Mutations in a minibinder against selenocysteine-specific elongation factor

The target is the selenocysteine-specific elongation factor of Gammaproteobacteria, possibly a single domain of it.

Target sequence: MWDKVDALLGDEPWWVRDLAKETGEEEQAMRQLLRSAAQQGLVTAILKDRYYRNDRLQTFADLIRELDQTHGATNAADFRDRLGVGRKLAIQILEYFDKTGFTRRRGNDHLLRDKALFTPSR

Starting binder sequence: SFEEEVERLMRELKLRLAKRIYQTYVREGEKITGKELVRNVNAIFNFMYLAYRREVIRFLRANQ

Predicted structure:
């Protein structure tokens, strides 16, 4: 089952329901598969039942560090425009990073807490 | 066994991550509950799992 999901994921976020439909698998079985894959560092739920590949999510963390370095914060509109995604998805991504403690919200800005998080360390 | 040492170092790495996250809140003068800390640590550790595991394996092989 993972091989089919891995082939579908790409660079876009997927709902559990849509992955289950596209693979012909039961939704609860897909949910369990994705929870297991998340624990293994393959995917991340940015909110309940919506997943990105971790390679893609890493690029979001990298962009947040870049914007923080150049502007002192990550502005939600700037983040959206740099990614070329809709406002709702950009906010969902930024709220995920707030919930992890990577950033904290201040109005329309998201402030980096620790730039070393979400990077490989030794 | 080699696998047991990998898992031990992964647990140590996770504990060091927890300390780092907690220390950031302390420096910022912010409170963090134990529940919030666990959530933050788990989110980051799970995301970084493959990268951390590669580093741990590289370290173990270099130190034979």
């Amino acid at each position: 089952m993972w091989d089919k999901v891995d082939a579908l994921l790409g660079d876009e976020p997927w709902w559990v329901r849509d992955l289950a439909k596209e693979t012909g698998e039961e939704e609860q079985a897909m949910r369990q598969l994705l929870r297991s894959a998340a624990q293994q560092g393959l995917v991340t739920a940015i909110l309940k039942d919506r997943y990105y590949r971790n390679d893609r999510l890493q690029t979001f963390a990298d962009l947040i560090r870049e914007l923080d370095q150049t502007h002192g914060a990550t502005n939600a509109a700037d983040f959206r425009d740099r990614l070329g995604v809709g406002r709702k998805l950009a906010i969902q991504i930024l709220e995920y990073f707030d919930k992890t403690g990577f950033t904290r919200r201040r109005g329309n800005d998201h402030l980096l807490r620790d730039k070393a998080l979400f990077t490989p360390s030794r | 066994s080699f696998e047991e040492e990998v898992e031990r170092l992964m647990r140590e790495l996770k504990l060091r991550l927890a300390k780092r996250i907690y220390q950031t809140y302390v420096r910022e003068g912010e409170k963090i509950t134990g529940k919030e800390l666990v959530r933050n640590v788990n989110a980051i550790f799970n995301f970084m799992y493959l990268a951390y595991r590669r580093e741990v394996i590289r370290f173990l092989r270099a130190n034979q």

All structures and changes in binding described here are computed predictions, not measurements.

When Asn40Ala is introduced into the starting binder, predicted binding improves. This site in the binder's second helix touches target Thr100 with either side chain, while binder Ile44 replaces Ala43 as another neighbour of that threonine. Alanine's greater helix propensity may contribute. This design becomes the parent, the best so far and the base for further mutations.

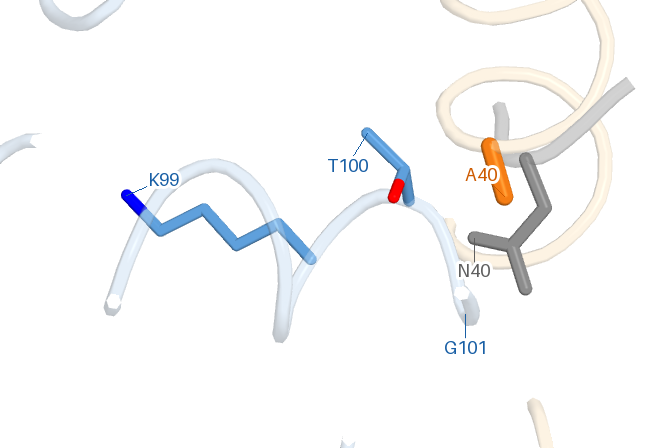
Binder Asn40Ala, with the old side chain in gray, the new one in orange, and target Lys99, Thr100 and Gly101 in blue. In every panel, a dashed line is a polar contact in that particular model; the text goes by what most predictions agree on, which may be fewer bonds.

The Glu30Asp + Leu50Gln variant is predicted to be beneficial. In the binder's loop, Asp30 keeps the salt bridge to target Arg113. In the second helix, Leu50 only grazes the target, whereas Gln50 hydrogen-bonds to the backbone of target Gln40. Either mutation could be responsible, and both pass into the new parent.

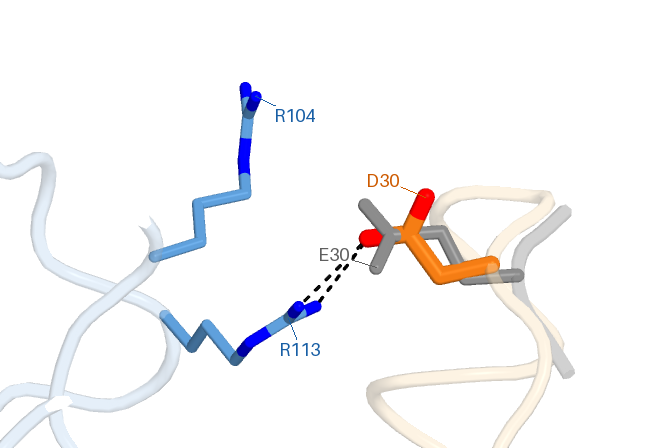
Binder Glu30Asp beside target Arg104 and Arg113.

Following Glu55Asp, the modelled complex shows essentially unchanged binding. Glu55, in the binder's second helix, rests against target Ser121, and the shorter aspartate hydrogen-bonds to it instead. The exchange brings no evident advantage, so the parent is kept.

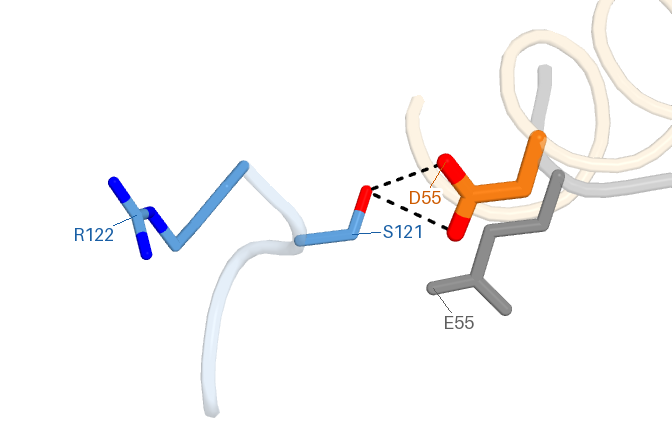
Binder Glu55Asp beside target Ser121 and Arg122.

When Glu28Phe + Asn46Asp is introduced, predicted binding declines sharply. In the parent, Glu28 of the first helix pairs with target Arg113, while Asn46 of the second touches target Gln39 and shares a backbone hydrogen bond with target Gly41. The mutant cannot be placed reliably on the target, so its contacts offer no explanation. It is discarded.

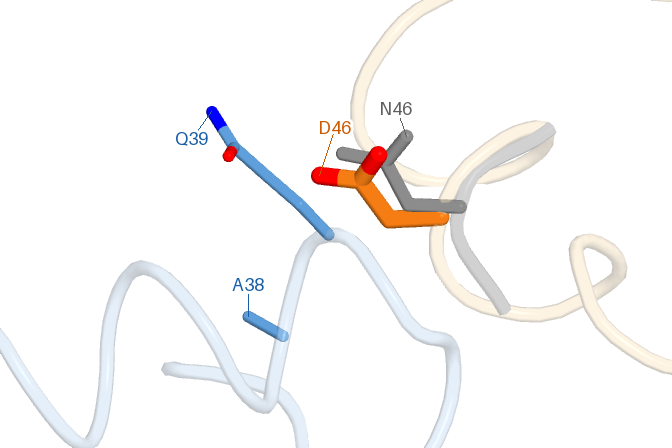
Binder Asn46Asp with target Ala38 and Gln39.

For Asp30Glu + Asn46Gln, the computed verdict is detrimental, and the parent stays. Both positions keep their partners: target Arg113 for the first, Gln39 and Gly41 for the second. Elsewhere, binder Tyr25 loses target Gly101 and binder Met48 loses target Thr119, while binder Ala43 regains target Thr100. A small shift of the binder is plausible, but its cause is not isolated.

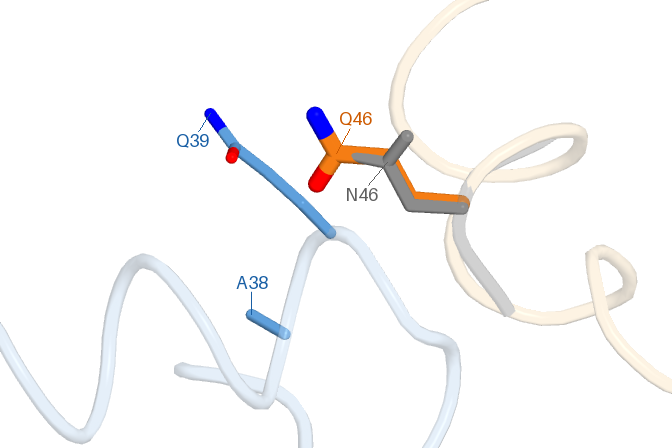
Binder Asn46Gln with target Ala38 and Gln39.

Following Tyr25Ser + Glu28Trp, the complex shows impaired binding in the prediction. In the first helix, binder Tyr25 lies against target Gly101 and Arg113, whereas serine scarcely reaches the arginine. Binder Trp28 gives up a salt bridge to spread over target Arg104, Leu111 and Arg113, with a backbone hydrogen bond to Arg104. These gains, and a new salt bridge from binder Asp30 to Arg104, apparently fall short of what is lost. Neither mutation is kept.

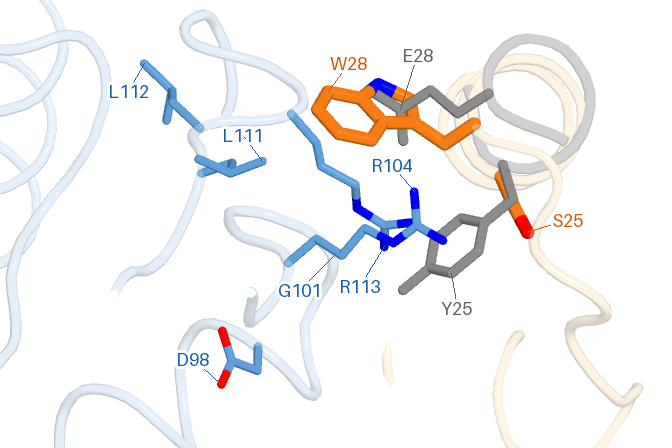
Binder Tyr25Ser + Glu28Trp among target residues including Gly101, Arg104, Leu111 and Arg113.

With Thr24Met + Asn46Ser in the parent, predicted binding falls steeply. Binder Thr24, in the first helix, touches only target Arg113, while methionine also reaches Gly101, Asp114 and Leu117. Binder Ser46 keeps the backbone bond to target Gly41 but loses Gln39. Crowding by methionine or the loss at position 46 could be to blame, and the pair is dropped.

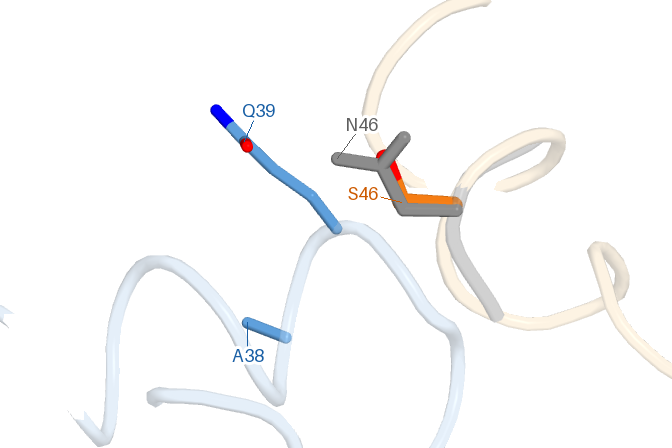
Binder Asn46Ser with target Ala38 and Gln39.

The Ala40Gln variant is computed to be inconsequential, and alanine stays. Glutamine still meets target Thr100, although binder Ile44 and Tyr25 lose touch with target Thr100 and Gly101, respectively. Small size therefore seems not to explain alanine's advantage. Both alanine and glutamine suit a helix better than asparagine does, which would fit both results.

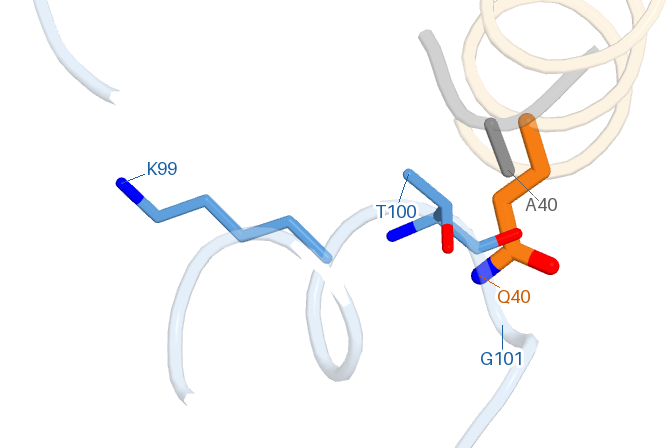
Binder Ala40Gln beside target Lys99, Thr100 and Gly101.

Following Phe47Asn, modelled binding is impaired. The ring of binder Phe47, in the second helix, sits among target Asn54, Leu57, Gln58 and Phe118. Asparagine hydrogen-bonds to target Thr44 and Asn54 and still touches Phe118, but leaves Leu57 and Gln58. Polar groups must shed water to bond at an interface, so the new bonds probably cannot repay the lost hydrophobic burial. Phenylalanine is retained.

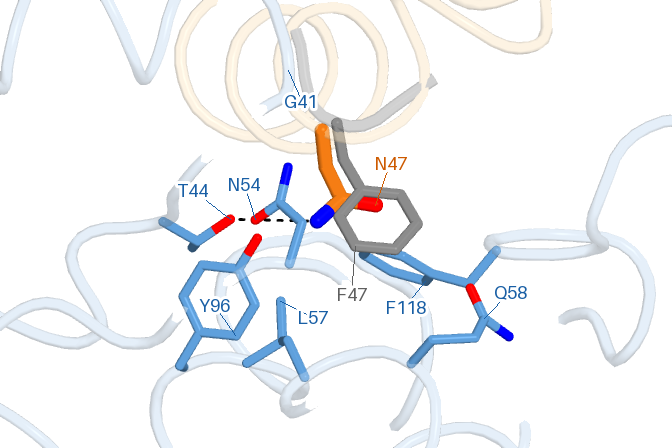
Binder Phe47Asn among target residues including Thr44, Asn54, Leu57, Gln58 and Phe118.

When Met48His + Gln50Arg is introduced, predicted binding improves. In the second helix, binder Met48 lies along target Phe118, Thr119 and Pro120. Histidine keeps the Phe118 contact and adds hydrogen bonds to target Ser121 and the Leu117 backbone. Binder Arg50 preserves the bond to the backbone of target Gln40 and also leans on Leu42. Each new residue combines hydrogen bonding with packing, which may explain the gain, though their shares are unknown. This design becomes the parent.

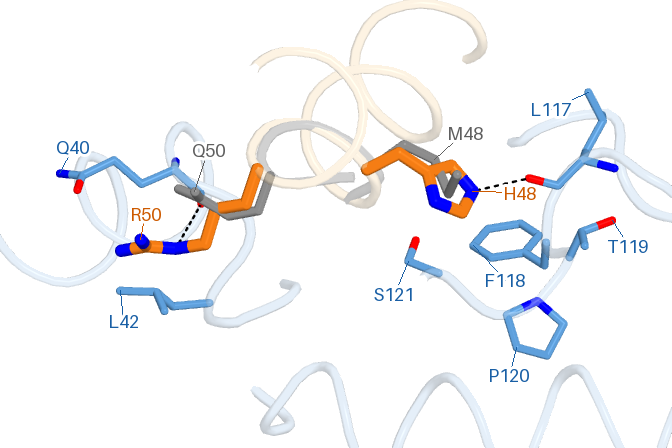
Binder Met48His + Gln50Arg with target residues including Gln40, Leu42, Leu117, Phe118 and Ser121.

For Ile44Lys, the predicted verdict is strongly detrimental. Binder Ile44, in the second helix, nestles against target Leu117 and Phe118. Lysine still touches Leu117 and bonds to its backbone, but loses Phe118. Placing a charge against this nonpolar patch probably costs far more than the bond returns, and isoleucine stays.

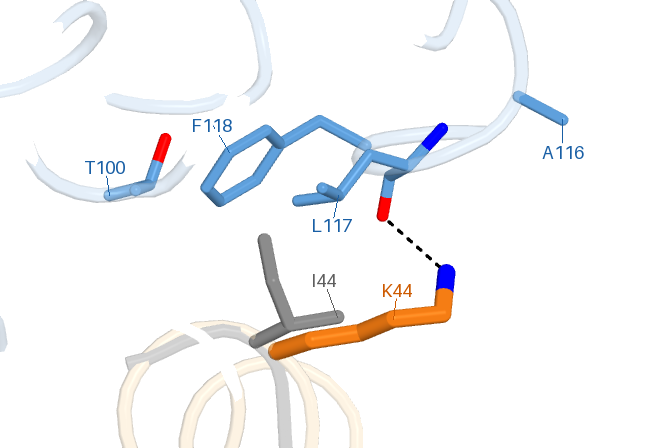
Binder Ile44Lys with target Thr100, Ala116, Leu117 and Phe118.

Following Asn46Gln alone, computed binding is about the same, and the parent stands. Glutamine keeps the contact with target Gln39 and the backbone bond to Gly41. This suggests that Asp30Glu caused the decline when the two were paired, although the parent has changed since then.

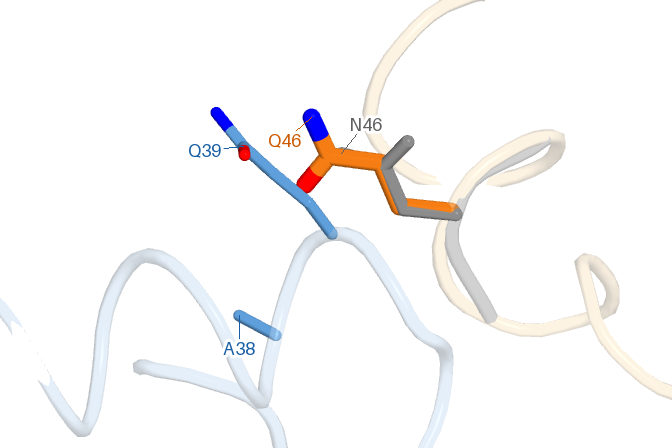
Binder Asn46Gln beside target Ala38 and Gln39.

When Tyr25Asp + Ile44Tyr is introduced, predicted binding declines severely. The mutations remove the ring that meets target Gly101 and Arg113 and put a bulkier residue where isoleucine meets target Leu117 and Phe118. No dependable arrangement of the complex emerges, so there are no new contacts to interpret. The design is set aside.

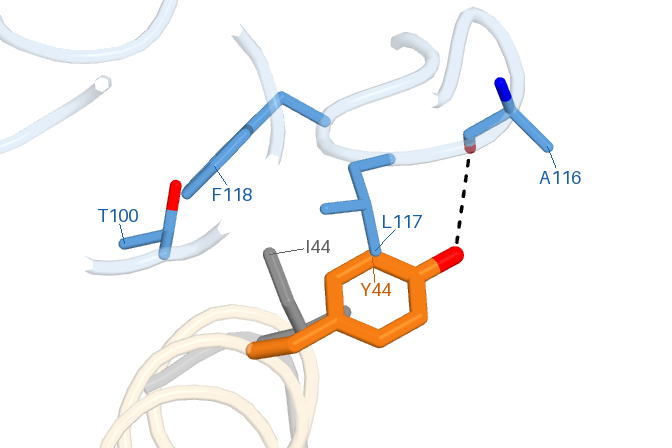
Binder Ile44Tyr with target Thr100, Ala116, Leu117 and Phe118.

The Glu28Asp + Glu55Asp variant is predicted to make little difference and is not adopted. Both shortened acids keep the parent's salt bridges, position 28 to target Arg113 and position 55 to target Arg122. Charge seems to matter more than reach here, perhaps because the flexible arginines can adjust.

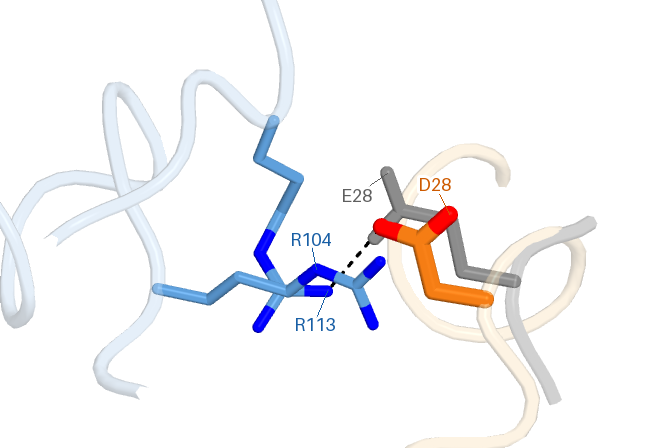
Binder Glu28Asp with target Arg104 and Arg113.

Following Tyr25Trp + Asp30Gln, the modelled complex shows weaker binding, and the parent is kept. Tryptophan covers target Gly101 and Arg113 as tyrosine does, but neutral Gln30 offers Arg113 a hydrogen bond in place of a salt bridge. Binder His48 also loses target Phe118. The missing charge is a plausible cause, though the larger ring cannot be excluded.

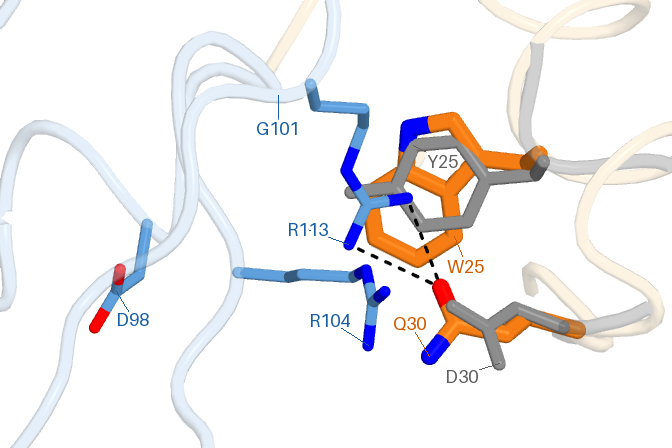
Binder Tyr25Trp + Asp30Gln with target Asp98, Gly101, Arg104 and Arg113.

With His48Gln + Arg58Glu in the parent, predicted binding declines. Binder Gln48 bonds to the backbone of target Thr119 but gives up histidine's contacts with Leu117, Phe118 and Ser121. Further along the helix, binder Arg58 sits near the like charge of target Arg122, while Glu58 finds no lasting partner. The losses at position 48 may outweigh any relief from repulsion. Neither mutation is carried forward.

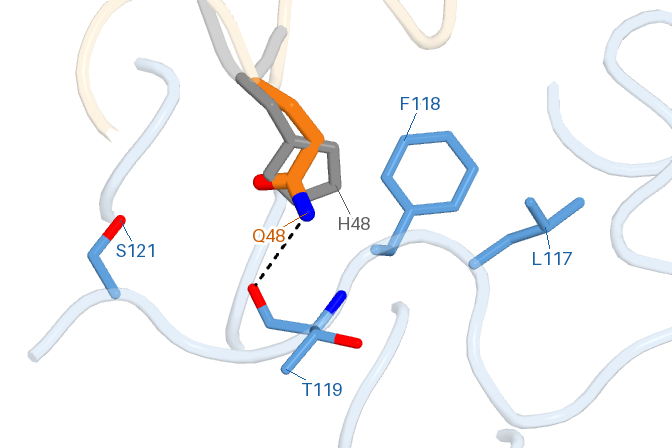
Binder His48Gln with target Leu117, Phe118, Thr119 and Ser121.

For Glu28Asp alone, the computed verdict is neutral, and glutamate stays. Aspartate holds the salt bridge to target Arg113 while shifting its packing from that residue to Arg104. Binder Arg27 gains a bond to the Arg113 backbone, and binder His48 loses target Phe118. Either acid appears to serve at position 28.

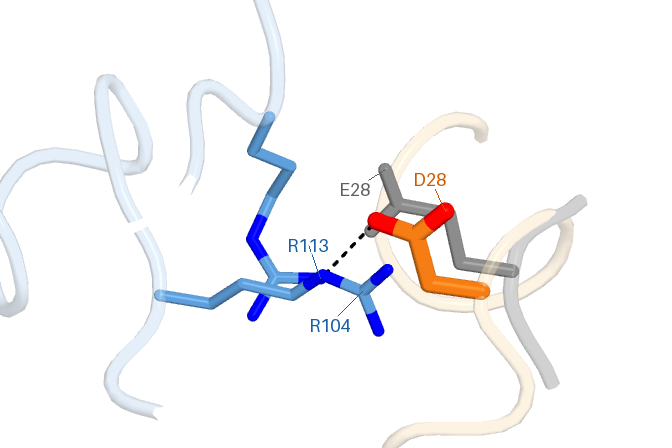
Binder Glu28Asp beside target Arg104 and Arg113.

Following Tyr25Phe + Phe47Trp, predicted binding is greatly impaired. Both new rings keep the same target neighbours, yet binder Glu28 loses its salt bridge to target Arg113, and binder Ile21 parts from target Leu117. Tryptophan's bulk may displace the binder, or the tyrosine hydroxyl may matter in a way the contacts do not show. The pair is rejected.

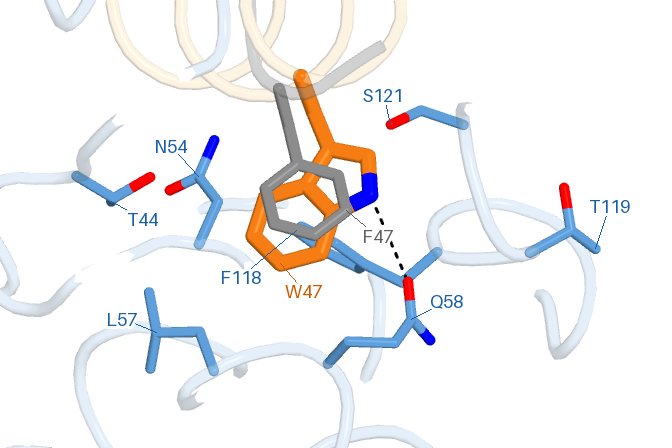
Binder Phe47Trp among target residues including Asn54, Leu57, Gln58 and Phe118.

The best design overall differs from the start by Glu30Asp + Asn40Ala + Met48His + Leu50Arg. It is predicted to bind far better, and its interface is modelled with confidence.

Final binder sequence: SFEEEVERLMRELKLRLAKRIYQTYVREGDKITGKELVRAVNAIFNFHYRAYRREVIRFLRANQ

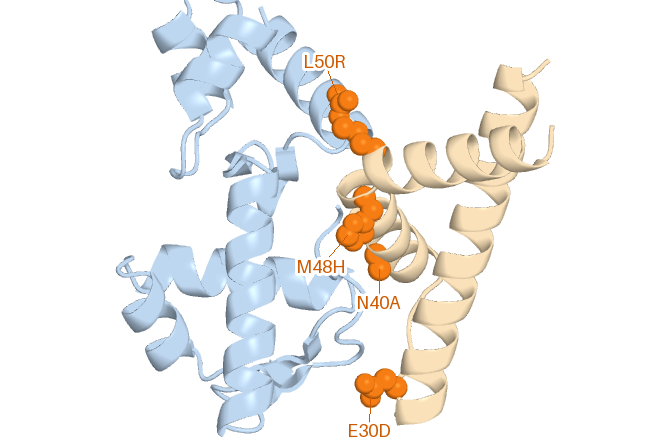
The whole final complex, with the target in pale blue, the binder in pale orange and the side chains that differ from the start as orange spheres.

The predictions favor a nonpolar centre, with binder Ile44 against target Leu117 and Phe118 and binder Phe47 against target Leu57 and Phe118. Around target Arg113 they favor binder Tyr25, either acid at 28 and, probably, aspartate over glutamate at 30. Binder His48 and Arg50, introduced together, supply both packing and hydrogen bonds to the target backbone. Position 40 does well with helix-friendly alanine or glutamine, position 46 accepts either amide, and position 55 either acid.

The predictions disfavor lysine at 44 and asparagine at 47, despite the hydrogen bonds these make. Paired mutations argue, less conclusively, against replacing binder Tyr25 or His48, removing the charge at 28 or 30, enlarging residues 24, 44 or 47, and placing serine or aspartate at 46. Added contacts are expected to help most when the nonpolar centre and the salt bridges to target Arg113 stay intact.